# Shaping a nanobody against a DUF4406 domain-containing protein

The target is a DUF4406 domain-containing protein: MDIKKIYISGKITGLPVREAIAKFRSAAEKIRRFGFEPVSPFDNGLPLEADWAEHIGKDISLLLRCDAIYLLDDYEKSEGARIELCIALHRRMPVFMNVRPKLGFFSVQTFEDYDKEKV

The starting nanobody, numbered sequentially rather than by an antibody scheme: DVQLVESGGGLVQPGGSLRLSCAYSGSLSAFYLMDWYRQAPGKERELVAGIFRIGAGTADSTNYADSVKGRFTISRDSAKNTVYLQMNSLKPEDTAVYYCNAQRISAYGDKNYWGQGTQVTVSS

All structures and outcomes here come from computational prediction, not from experiment.

## CDR1 and its CDR2 neighbors

The first step makes the mutation F31L in the binder's CDR1, and the predicted interaction loses much of its strength against the starting design. F31 rests against target P41, F42 and H55, whereas the leucine variant cannot be placed reliably on the target. Leucine is still hydrophobic, so this patch probably needs the size or flat face of an aromatic ring.

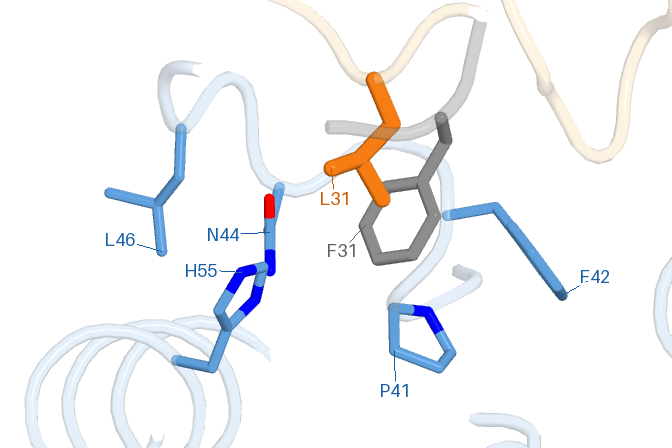
F31L, with the old side chain in gray, the new one in orange, and target P41, F42 and H55 in blue. Throughout, dashed lines are the polar contacts of just the one model drawn; the description keeps to bonds found in a majority of the models.

The model suggests that A30M, next door, leaves affinity far lower than before. A30 forms a backbone-to-backbone hydrogen bond with target loop residue L46, and with methionine no dependable complex emerges. A long side chain may be hard to accommodate where two backbones come so close.

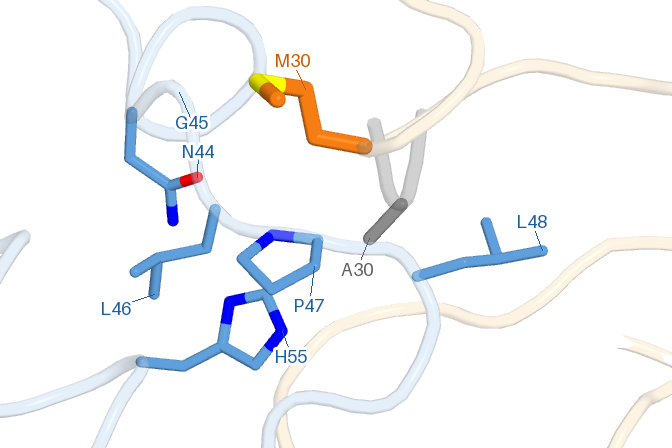
A30M beside target L46, P47, L48 and H55.

A30S together with I54L in CDR2: no real change in predicted binding. S30 keeps the backbone bond and adds hydrogen bonds to target H55 and the backbone of target L46 and P47. L54 still meets target I12 but loses T13. The mutations may offset each other or may both matter little, and neither is kept.

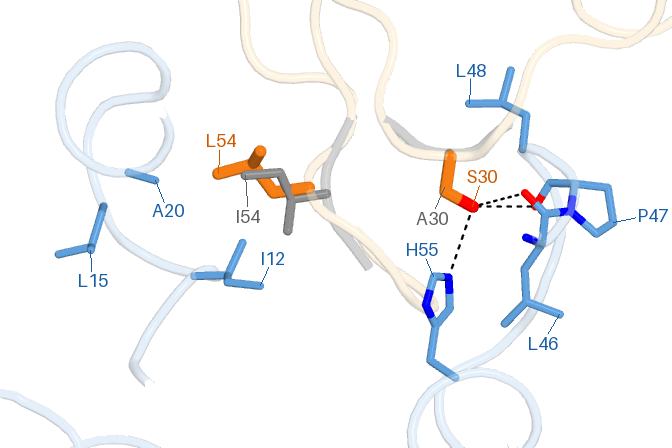
A30S and I54L with target I12, L46, P47 and H55.

The modelled interaction of the A30G variant gains strength over the starting design, making it the best design so far. The bond to target L46 survives and the backbone of binder I54 gains a hydrogen bond to target H55, although binder F31 loses contact with target P41. Glycine, small and flexible, plausibly lets the loops settle more comfortably.

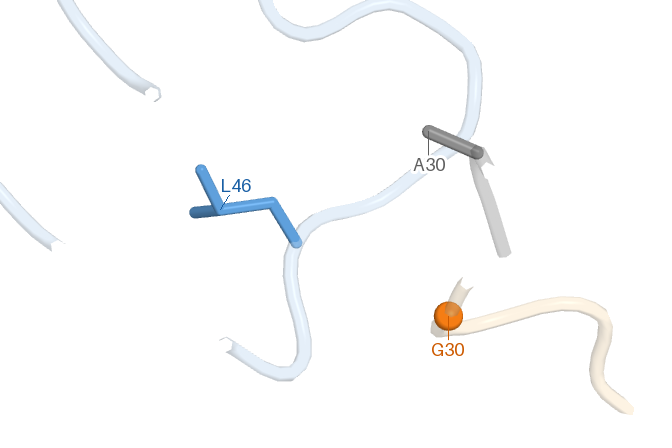
A30G near target L46, with the old binder laid onto the new pose.

The model suggests that F31E leaves affinity far below that of the best design so far. The ring that lies against target F42 and H55 is gone, and the binder finds no convincing position. Burying a carboxylate in this largely nonpolar patch would likely be costly, since it must shed its water.

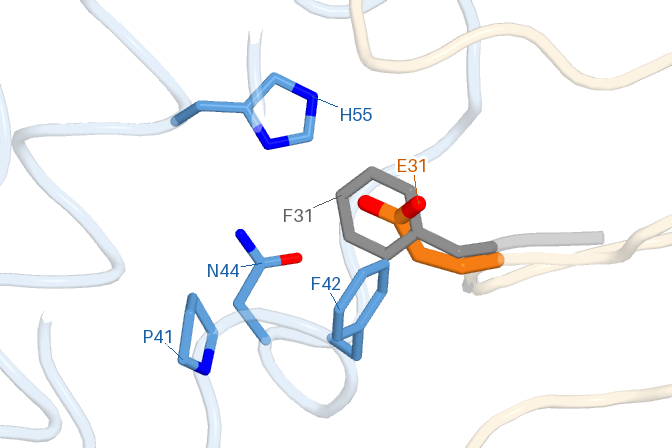
F31E among target P41, F42, N44 and H55.

## Around target H55 and the loop before it

G55E in CDR2: a better predicted binder, and the mutation is carried forward. G55 only grazes target L48, A50 and H55, while E55 lies against target D51 and W52. Elsewhere, binder F52 reaches target F42, and binder Y108 gains a hydrogen bond to the backbone of target P38. The glutamate forms no salt bridge, so added contact surface is a likelier explanation than charge.

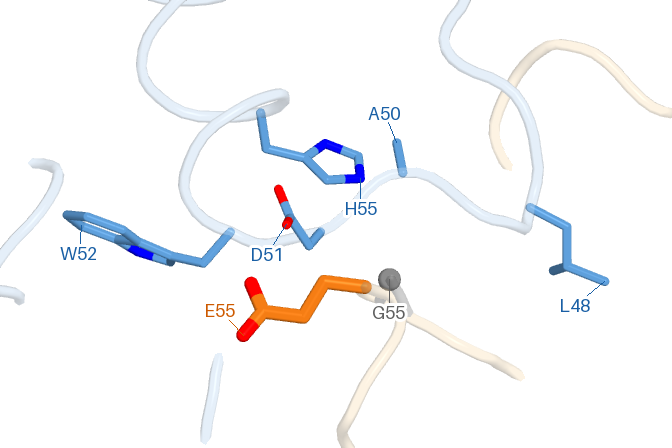
G55E with target L48, A50, D51, W52 and H55.

The predicted interaction of the A56L variant loses a great deal of strength against the best design so far. Binder A56 nestles against target E49 and D51 and shares a backbone hydrogen bond with target A50. Leucine yields no trustworthy complex, perhaps because its bulk prevents this close approach to an acidic loop.

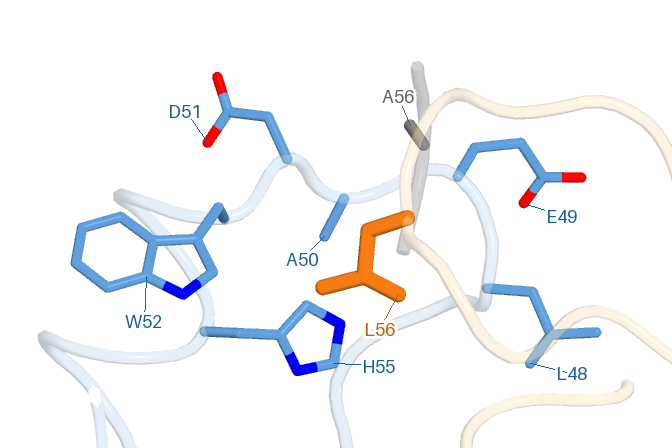
A56L beside target E49, A50, D51 and W52.

The model suggests that F31I, back in CDR1, leaves affinity far lower than before. Without the ring against target F42 and H55, the binding arrangement again becomes uncertain. Isoleucine fares like leucine, strengthening the inference that hydrophobicity alone is not enough here.

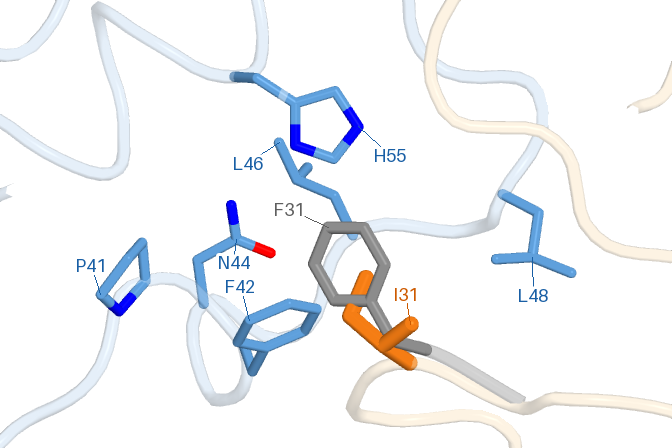
F31I among target P41, F42, L46 and H55.

I54L on its own: essentially no change in predicted binding, so isoleucine stays. Leucine preserves the contact with target I12 and the backbone bond to target H55. It also reaches target T13, while binder F52 loses target F42. The site appears to accept either of these similarly sized side chains.

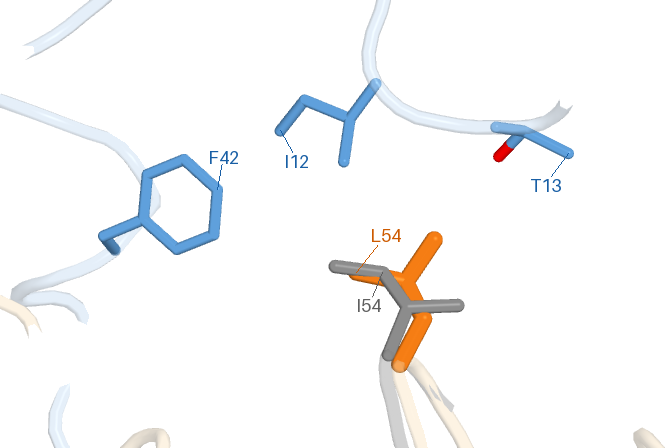
I54L with target I12, T13 and F42.

## CDR3 and the charged side chains of CDR1 and CDR2

With I105N and Y108F together in CDR3, the computed interaction loses much of its strength against the best design so far. I105 sits against target I21 and F42, while Y108 touches target E37 and D43 and hydrogen-bonds to E37 and the backbone of P38. The double variant has no reliable placement. One mutation makes a hydrophobic contact polar and the other removes a hydroxyl, so either or both could be responsible.

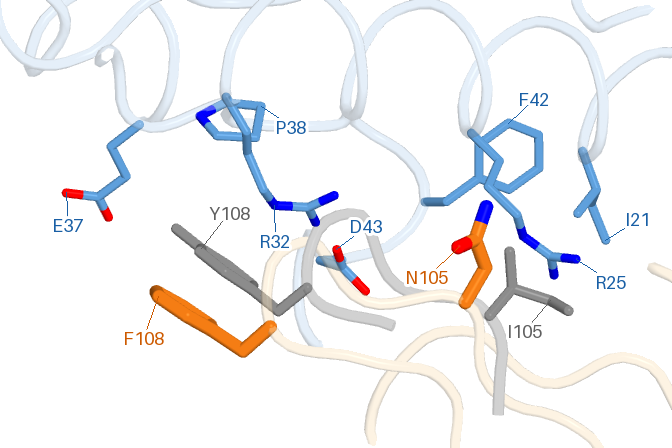
I105N and Y108F with target I21, E37, P38, F42 and D43.

The model suggests that D35F in CDR1 leaves affinity far lower than before. D35 forms a salt bridge with R18 on a target helix, and the variant gives no credible complex. Phenylalanine cannot balance the arginine's charge, and its size may add to the trouble.

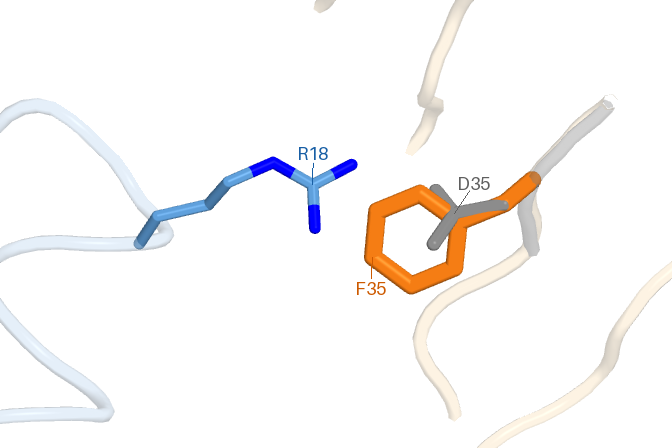
D35F near target R18, with the variant laid onto the earlier design's pose.

R53W in CDR2: a worse predicted binder. Both side chains lean on target L48. Binder F52 loses target F42, but that also happens with I54L at no evident cost, so the contacts do not explain this result well.

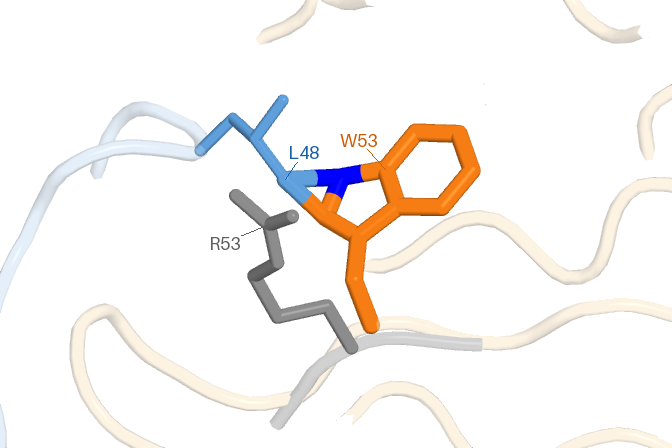
R53W beside target L48.

The modelled interaction of the A107V variant, altered in CDR3, loses strength against the best design so far. A107 touches target P38, and its backbone hydrogen-bonds to target R32 and D43. Valine keeps those bonds but trades P38 for target F24, R25, A28 and S40. Binder S106 gains a backbone bond to target R25, while binder L47, F52 and R53 lose their contacts with target R18, F42 and L48, respectively. The branched side chain may nudge the whole binder, gaining local contacts at the expense of distant ones.

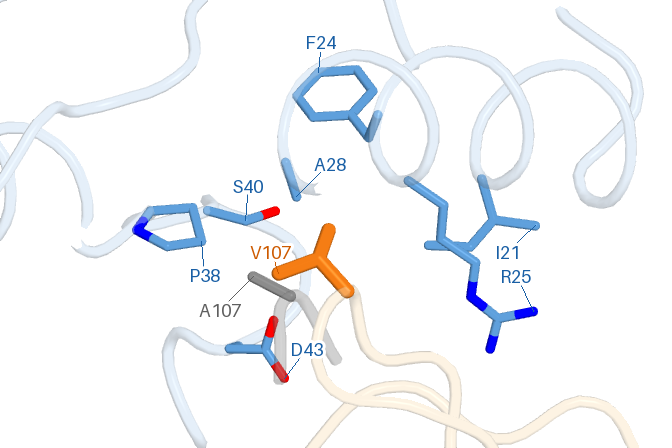
A107V among target F24, R25, A28, P38 and S40.

The model suggests that A107S leaves affinity higher than before, and this becomes the best design so far. Serine retains alanine's contacts, touches target V39, and adds hydrogen bonds to target D43 and the backbone of P38. Binder S61 also meets target V17. In exchange, binder L47 leaves target R18, and binder S106 and Y108 lose their bonds to target D43 and P38, respectively. A small hydroxyl-bearing side chain seems to suit these polar partners better than valine's bulk does.

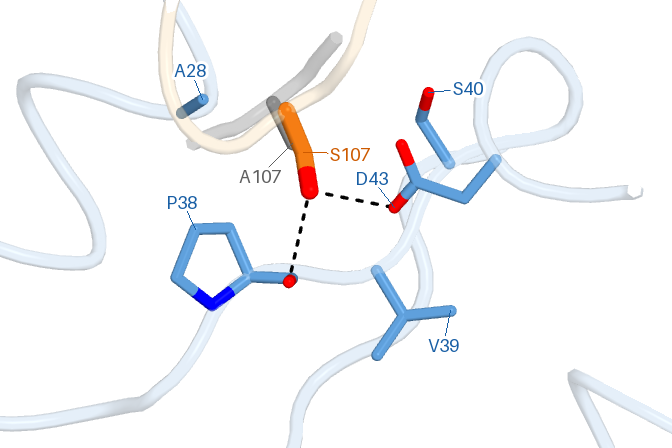
A107S among target P38, V39, S40 and D43.

## CDR1 and CDR2 across the target's loops and helices

G30R in CDR1 with I54F in CDR2: a far worse predicted binder. R30 keeps the backbone bond to target L46, lies against target L48 and H55, and hydrogen-bonds to H55. F54 adds target V17 to the contacts with I12 and T13 but loses the backbone bond to target H55. Binder F31 regains target P41, and binder S61 loses target V17. Both larger residues find new partners, yet they may strain the fit, and this step cannot separate their effects.

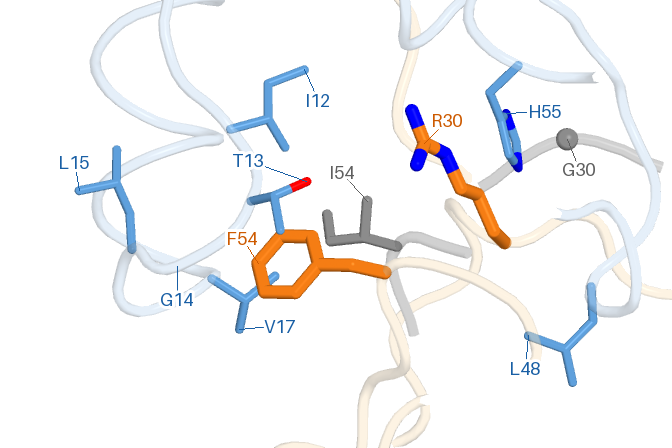
G30R and I54F with target I12, T13, V17, L48 and H55.

With S29N in CDR1 and F52M in CDR2, the predicted interaction gains strength over the best design so far, and both are kept. Like serine, N29 only skims the target loop around G45 and L46. M52 holds target V17 and also reaches F42, binder L47 returns to target R18, and binder R53 gains a hydrogen bond to the backbone of target L48. Flexible methionine may fit this hydrophobic surface well, but neither mutation is tested alone, so the credit belongs to the pair.

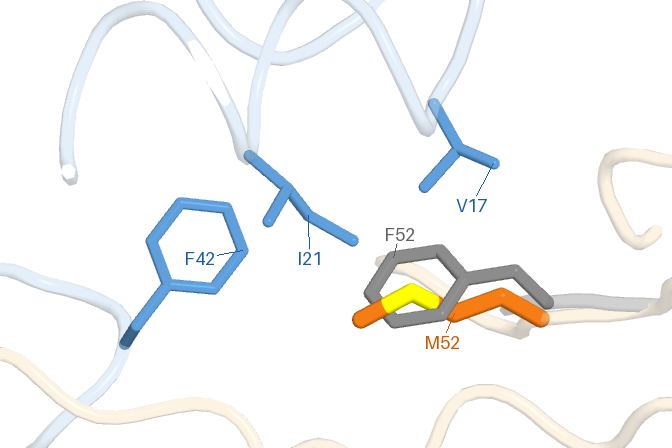
F52M with target V17, I21 and F42.

The model suggests that G30Y leaves affinity far lower than before. Tyrosine keeps the backbone bond to target L46 and spreads over target L46, P47, L48 and H55. Binder I54 gains contact with target V17, but the backbone bonds from binder I54 to target H55 and from binder A56 to target A50 disappear. Bulk at position 30 appears to disturb the seating of neighboring CDR2.

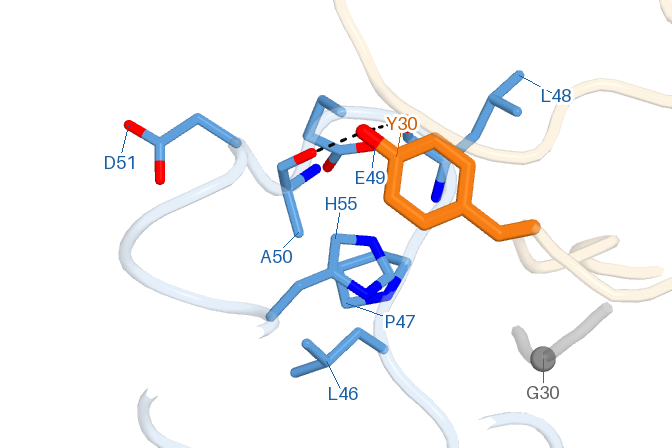
G30Y with target L46, P47, L48, A50 and H55, the old binder laid onto the new pose.

## The interface as a whole

The best design overall carries S29N, A30G, F52M, G55E and A107S. It is predicted to bind far better than the starting nanobody, and its interface is modelled with confidence.

Its sequence is: DVQLVESGGGLVQPGGSLRLSCAYSGSLNGFYLMDWYRQAPGKERELVAGIMRIEAGTADSTNYADSVKGRFTISRDSAKNTVYLQMNSLKPEDTAVYYCNAQRISSYGDKNYWGQGTQVTVSS

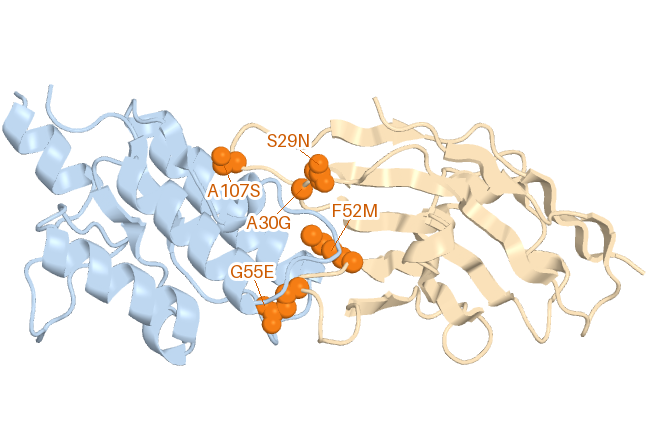
The whole final complex, with the target in pale blue, the binder in pale orange, and side chains that differ from the start as orange spheres.

The predictions favor a binder that covers the hydrophobic surface around target F42, using phenylalanine at 31 with support from M52 and I105. At binder position 54, isoleucine and leucine serve about equally against target I12. Around this center, binder D35 and D110 pair with target R18 and R25, and binder Y108 hydrogen-bonds to target E37. The evidence is most direct for F31 and D35, since positions 52, 105 and 108 change only in double mutations and 110 is never varied.

Where the binder's backbone bonds to the target, the predictions favor small residues: glycine at 30, alanine at 56 and serine at 107. Position 55 has room for a longer side chain, with glutamate reaching target W52, and arginine is preferred to tryptophan at 53.

They argue against aliphatic or acidic replacements for F31, against trading the charge at 35 for a hydrophobic ring, and against bulk at 30, 56 or 107. On this target, extra local contacts are not expected to help if they unsettle the fit of the other loops.